# Questions and Answers on a Nanobody Interface with a DUF2314 Domain-Containing Protein

The target is a DUF2314 domain-containing protein from Pseudomonadota: MMKFALMLLPLFSGLSYAAEKIADKHQMVNVQDKNMAMAMEKARSTLDSFLAMSRNPPAGATGFKLKVMMSDDNGVEHFWMSPFKEVNSGFAGILANEPKVVKSVEWGKFYVFKREQISDWGYERDGKQMGSFTVCALFKSMPKDEVARYKKDYGFTCES
The starting binder is a nanobody, numbered sequentially along its chain: EVQLVESGGGVVQPGGSLRLSCAASGSISSTDAVAWYRQAPGKQRELVALIASRGRTTSADSVKGRFTISRVNAKDTVYLQMNSLRPEDTALYYCYMLKPLRLFPLSYWGQGTLVTVSS

Modelled complex:
């Protein structure tokens, strides 16, 4: 009775599973990067219309804010500035997020920044979030129940 | 949702004092930023004083040494003590609160309380 055909069962199922899992994770990261890049481009291409509206707000519009890329020796991070104003050298605003990467800035402090650093904009009107394209991009990679709470509680529709 | 209601405005002579109060309908957390802004007739709304997270304060140069922002979180109340008032301090004063949410901040404004400084 010959038993030589069974000596090495495929031991690669674990490696195949790990490789498949790594490839799936890599694909998800690439899709999220593209969604974020599209969101930032949408924000930048519509920024002038937003700024015009912020100077002369329609009734019921509030919470005008800009998202700003900042960097230091620790890396790059994007911060919401709310409120903000236009100044001769660009913009000024109150940093509205807790820093997690860029350690040279502080929540609640005043900073001057340039137009080129702006990566998103937003405001609220009639209980709905307008703009905030980068938040809507992040929703695509978040748990569905958490996204549903944001949409219900804060008025995100993420249309267009 | 948070609603902010200001009180304590009124008419006062130059050199006088007023204390503004801002009552919040919701809880004020130690991580919230709170501020007073003002808008004089014909002017843009401007920051007067702010308390950042962990209690650090910032004031406009025009009010330094005269105005003091404070908060009592147990009472959900923000204060602005205004001393040595000048006619140029005449404005509608707004309470502002910034709540950190993980993905974006939430901003709340009061309706304002009028301060008139005139002789």
Everything said here about structure and binding comes from computed predictions, not from laboratory measurement.

## CDR3 and the first two loops

Kindly let me know what you would expect the combined mutations Y96F, L98Y and L101Y, all in CDR3, to do to the predicted strength of binding, if anything.

Result: Probably weaken it, and by a large margin. In the parent sequence, the Y96 side chain hydrogen-bonds to the backbone of the target's S82 and rests on its P83. L98 lies against the target's A96, and L101 against its Y150 and Y154. The triple variant gives no reliable pose, so its new contacts can't be read. One likely factor is that phenylalanine has no hydroxyl with which to keep the bond to S82, but the three changes are not separated. The parent sequence stays as it was.

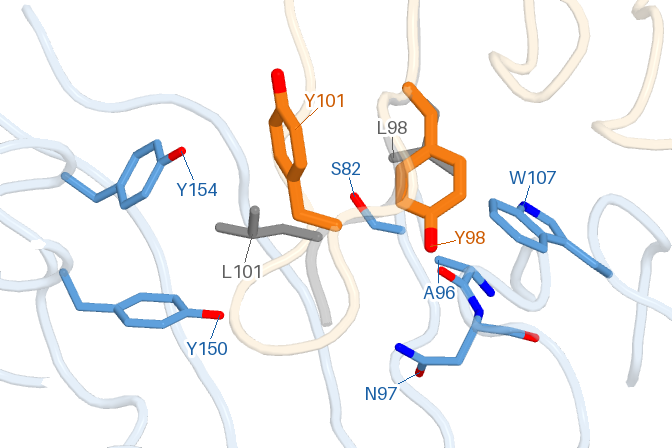
Close-up of L98Y and L101Y laid onto the earlier design's pose, with old side chains in gray, new ones in orange, and the target's S82, A96, N97, W107, Y150 and Y154 in blue. Only one of the repeated predictions is pictured each time, with dashes for its possible hydrogen bonds; only those that persist from model to model count as bonds in the text.

Is A33P, in CDR1, tolerated without loss of predicted affinity?

Result: Yes, and the predicted affinity even improves. A33 has no steady contact with the target. P33 reaches the target's I94, W107 and G108, probably because proline offers more nonpolar surface than alanine. Elsewhere, the binder's R54 gains a salt bridge with the target's E106. The parent sequence now carries P33.

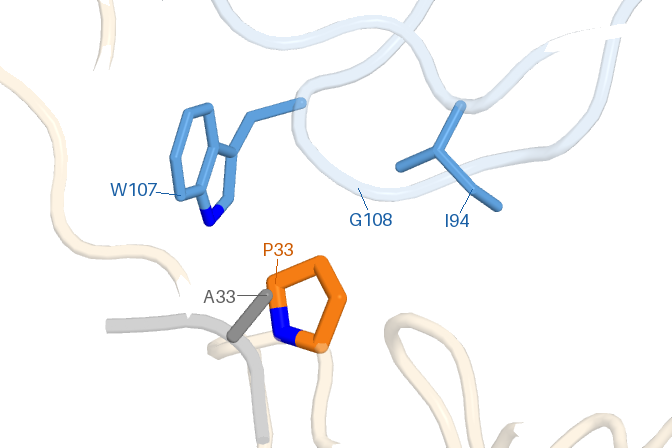
Close-up of A33P with the target's I94, W107 and G108.

Up, down, or flat: predicted binding after L50I, in CDR2?

Result: Flat. L50 sits against the target's P83 and I94. I50 keeps both neighbors and adds the target's F110. Leucine and isoleucine are equally large and equally nonpolar, which may be why the swap matters so little. L50 remains in the parent sequence.

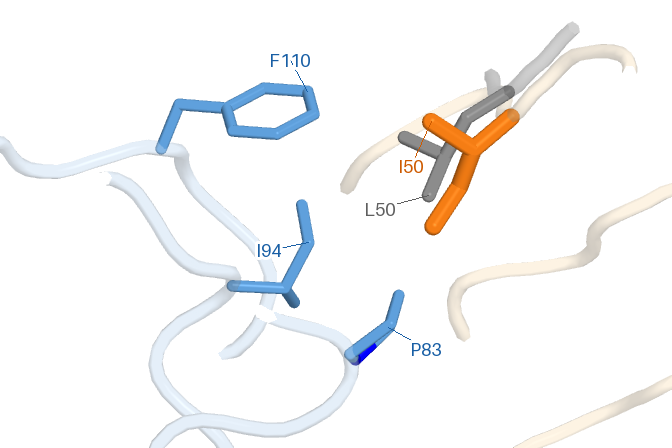
Close-up of L50I with the target's P83, I94 and F110.

## The aromatic at 104 and its surroundings

Would F104L, in CDR3, help or hurt the predicted interaction with the target?

Result: Hurt, severely. F104 is surrounded by aromatic residues of the target: W80, Y150, Y154 and F156. With leucine there, the model no longer settles on a dependable pose. Leucine is nonpolar too, so the loss suggests that this pocket wants the flat aromatic ring and not just any greasy side chain. The parent sequence keeps F104.

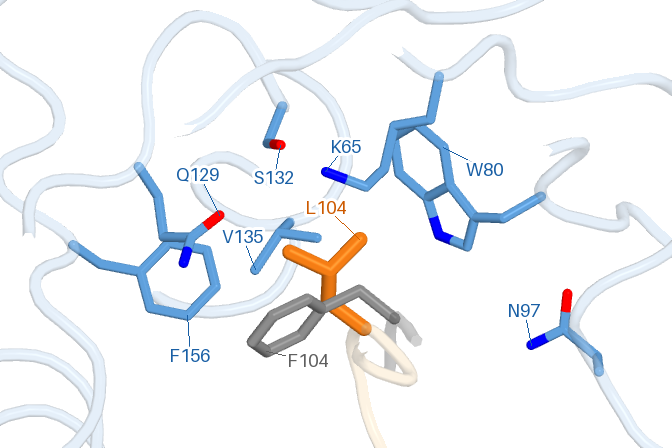
Close-up of F104L with the target's K65, W80, N97, Q129, S132, V135 and F156.

Will the target be bound less tightly, by prediction, after T31W in CDR1 together with R102H and F104H in CDR3?

Result: Yes, much less tightly. Before the change, the backbone of T31 hydrogen-bonds to the target's W107, R102 forms a salt bridge with the target's E146, and F104 fills the aromatic pocket. The variant yields no trustworthy pose. Histidine is more polar than phenylalanine and carries a weaker positive charge than arginine, so either CDR3 change could plausibly do harm. This round cannot say how the blame divides. The parent sequence is unchanged.

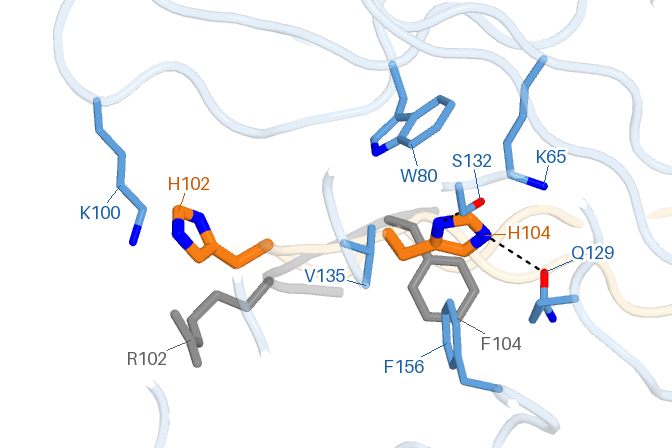
Close-up of F104H and R102H with the target's K65, W80, K100, Q129, S132, V135 and F156.

Rank D32G, in CDR1, against the parent sequence: which is predicted to bind the target more strongly?

Result: The parent sequence is predicted to bind more strongly, by a clear but not extreme margin. Position 32 itself explains little, since both D32 and G32 only graze the target's W107. The visible differences lie elsewhere. The binder's R54 loses its salt bridge with the target's E106, and L101 loses the target's Y150, while Y96 regains P83. Those losses fit the weaker prediction but do not prove its cause. D32 stays.

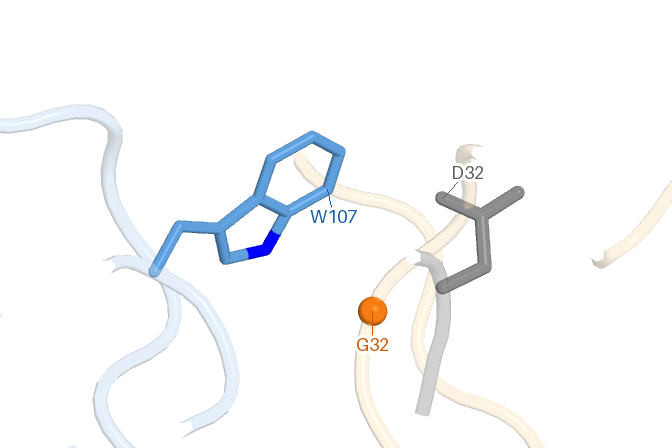
Close-up of D32G with the target's W107.

Kindly let me know what you would expect L98S, F104D and P105S, three CDR3 mutations made together, to do to the predicted strength of binding, if anything.

Result: Probably weaken it, and heavily. L98 leans on the target's W107, F104 occupies its aromatic pocket, and P105 touches its K65, W80 and A96. No reliable pose survives the changes. All three replace nonpolar side chains with polar or charged ones, a poor match for largely nonpolar surroundings, though their separate shares are unknown. The parent sequence is unchanged.

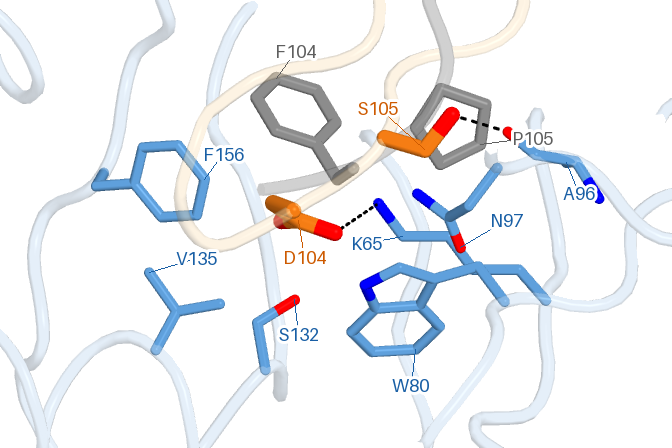
Close-up of F104D and P105S with the target's K65, W80, A96, N97, S132, V135 and F156.

## CDR3 positions 101 to 103, and CDR2

Is L101V, in CDR3, tolerated without loss of predicted affinity?

Result: Yes, and the predicted affinity improves greatly. The local contacts do not explain this: L101 touches the target's Y150 and Y154, while the smaller V101 keeps only Y154. Around it, the binder's Y37 gains the target's I94, L47 gains F110 and A52 gains E106. Against that, L50 loses I94 and R54 loses its salt bridge with E106. A slight resettling of the binder is possible, but the balance of contacts does not settle the matter. The parent sequence now carries P33 and V101.

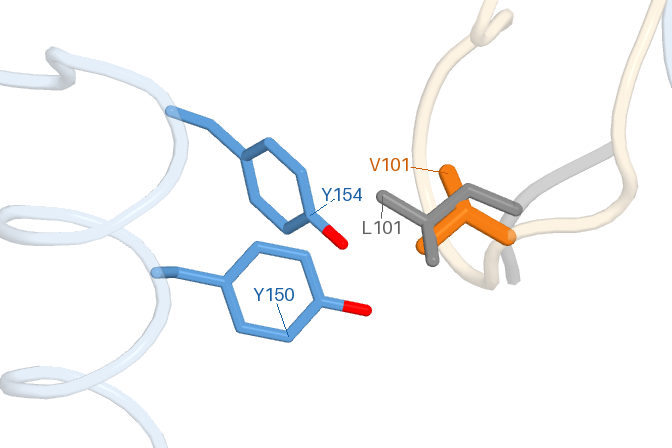
Close-up of L101V with the target's Y150 and Y154.

Up, down, or flat: predicted binding after R102T, in CDR3?

Result: Down, a long way. R102 pairs its positive charge with the negative charge of the target's E146, and its backbone hydrogen-bonds to the target's Y150. T102 only brushes Y150. Threonine has no charge, so the salt bridge cannot form, and this is the likeliest reason for the drop. Two backbone hydrogen bonds also vanish elsewhere, from the binder's S53 to the target's E106 and from F104 to N97. R102 stays in the parent sequence.

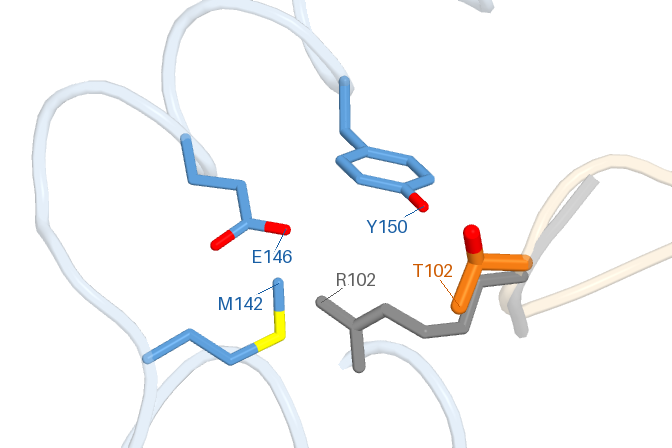
Close-up of R102T with the target's M142, E146 and Y150.

Would L50I and R54L in CDR2, together with L103V in CDR3, help or hurt the predicted interaction with the target?

Result: Hurt, badly. L50 now makes only slight contact with the target's G108 and F110. R54 lies along E106 and hydrogen-bonds to it through its backbone. L103 bonds through its backbone to W80 and nestles among V135, F139, M142 and Y150. The variant has no dependable pose. L50I alone was neutral in an earlier parent sequence, so suspicion falls on R54L, which removes a charge, and L103V, which shortens a buried side chain. Neither is isolated here. The parent sequence is unchanged.

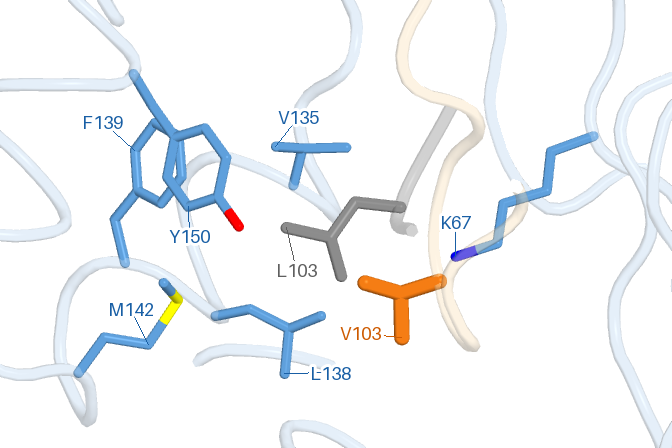
Close-up of L103V with the target's K67, V135, L138, F139, M142 and Y150.

Will the target be bound less tightly, by prediction, after L103I, in CDR3?

Result: No, about equally tightly. I103 keeps the backbone hydrogen bond to the target's W80 and the contacts with F139, M142 and Y150, exchanging V135 for L138. Its equal size and nonpolar character probably let it fill the same space. Two neighbors do lose contacts, V101 with the target's Y154 and the backbone of R102 with Y150, without a visible penalty. L103 stays.

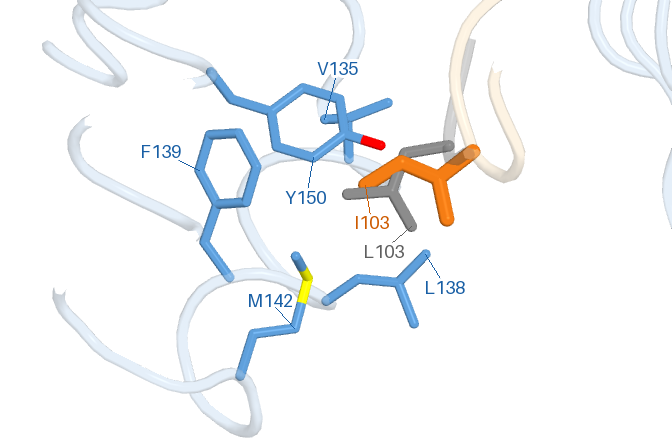
Close-up of L103I with the target's V135, L138, F139, M142 and Y150.

Rank L50H, in CDR2, against the parent sequence: which is predicted to bind the target more strongly?

Result: Neither; they look equivalent. L50 makes only light contact with the target's G108 and F110, whereas H50 rests on I94. The binder's Y37 loses that same I94, so one contact appears to be traded for another. L50 stays.

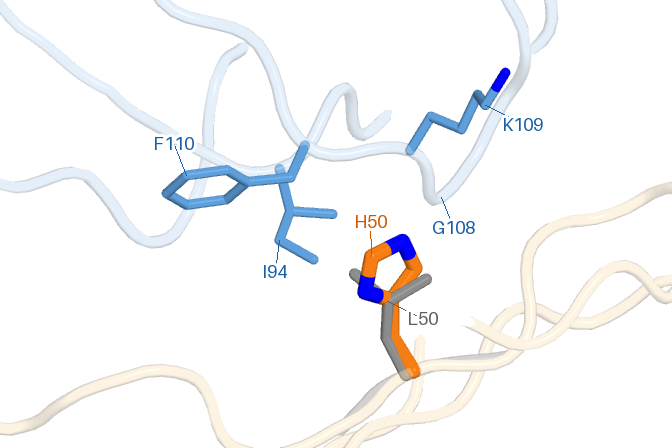
Close-up of L50H with the target's I94, G108, K109 and F110.

## CDR3 positions 100 to 107, and CDR1

Kindly let me know what you would expect P100D, P105F and S107D, made together in CDR3, to do to the predicted strength of binding, if anything.

Result: Probably strengthen it, by a clear margin. P100 touches only the target's W107. D100 keeps that contact and hydrogen-bonds to N97, despite sitting near the like charge of E98. F105 retains P105's neighbors K65, W80 and S82 and adds A96, as a larger nonpolar side chain might. D107 hydrogen-bonds to S82, which S107 only grazes. The three gains are not separated here. All three mutations enter the parent sequence, which now carries P33, V101, D100, F105 and D107.

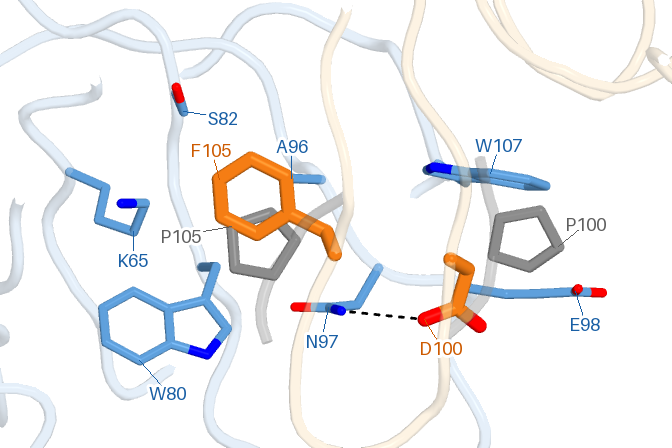
Close-up of P105F and P100D with the target's K65, W80, S82, A96, N97, E98 and W107.

Is D100P, which restores the earlier CDR3 residue while F105 and D107 remain, tolerated without loss of predicted affinity?

Result: No, much of the predicted affinity is lost. P100 still meets the target's W107 but gives up the hydrogen bond to N97, which proline's nonpolar side chain cannot make. The backbone bond from the binder's V101 to the target's Y150 disappears too. Relief from the like charge of E98 evidently does not compensate. This round isolates position 100: with F105 and D107 present, aspartate is strongly preferred to proline. D100 stays.

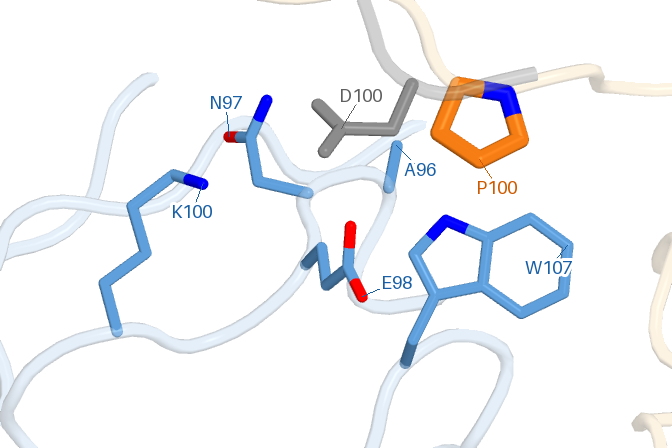
Close-up of D100P with the target's A96, N97, E98, K100 and W107.

Up, down, or flat: predicted binding after T31R, in CDR1?

Result: Flat. T31 only skims the target's W107, while R31 forms a salt bridge with E98. Opposite charges account for the new contact, but the contacts do not show why it brings no predicted gain. T31 stays in the parent sequence.

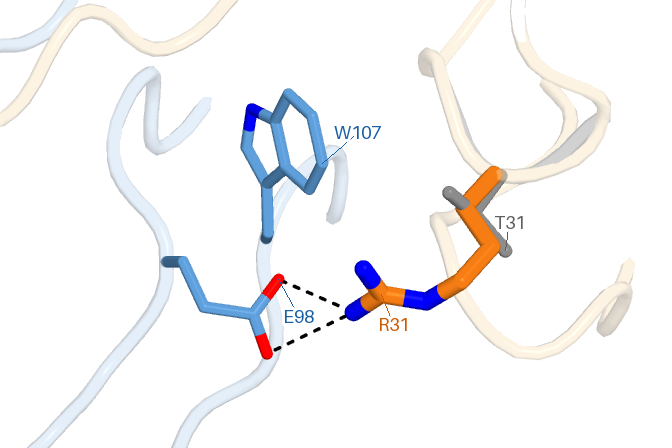
Close-up of T31R with the target's E98 and W107.

Would P33G in CDR1, with Y96N and F104W in CDR3, help or hurt the predicted interaction with the target?

Result: Hurt, by a wide margin. P33 rests on the target's W107 and G108. Y96 hydrogen-bonds to S82 and lies against P83. F104 contacts K65, W80, Q129 and F156, with a backbone hydrogen bond to N97. The variant gives no reliable pose. Glycine removes the side chain at 33, asparagine removes an aromatic ring at 96, and tryptophan may be too bulky for the pocket at 104. Which of these matters most is unresolved. The parent sequence is unchanged.

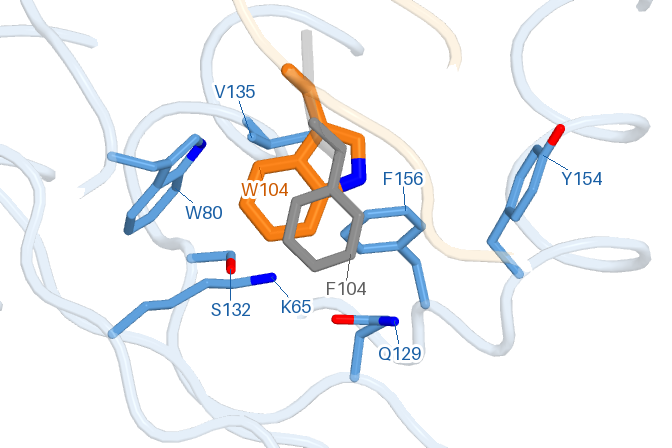
Close-up of F104W with the target's K65, W80, Q129, S132, V135, Y154 and F156.

The best design overall is therefore the parent sequence carrying A33P, P100D, L101V, P105F and S107D, and it is predicted to bind far better than the start: EVQLVESGGGVVQPGGSLRLSCAASGSISSTDPVAWYRQAPGKQRELVALIASRGRTTSADSVKGRFTISRVNAKDTVYLQMNSLRPEDTALYYCYMLKDVRLFFLDYWGQGTLVTVSS

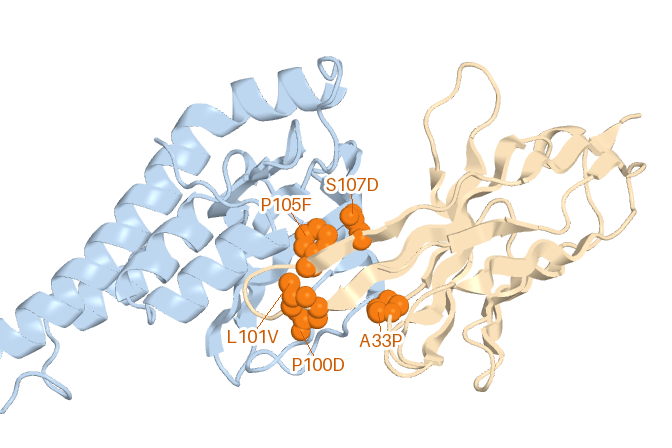
The whole final complex, with the target in pale blue, the binder in pale orange, and the side chains that differ from the start as orange spheres.

## What this target wants from a binder

The predictions favor a CDR3 that carries most of the interface. Position 104 should be phenylalanine: leucine alone is heavily penalized, and histidine, aspartate and tryptophan all appear in failed combinations. Position 102 wants arginine to pair with the target's E146, since threonine alone fares far worse. Position 103 needs a nonpolar side chain of leucine's size. Isoleucine serves equally well, while the shorter valine is suspect but was tried only in company.

At 101, valine is strongly preferred to leucine, for reasons the contacts leave unclear. At 100, aspartate is strongly preferred to proline once F105 and D107 are present. Those two residues arrived together with D100, so their own worth remains unproven, though both make fitting contacts. Y96 and L98 also look worth keeping, although their replacements were tested only in groups.

In CDR1, proline at 33 is favored over alanine, and D32 over glycine. T31 accepts arginine without gain. In CDR2, position 50 is forgiving, taking leucine, isoleucine or histidine alike, while R54 is best left alone until it is tested singly.

The main things to avoid are putting polar or charged groups into the aromatic pocket around 104, removing the positive charge at 102, and assuming that an added salt bridge will improve predicted binding.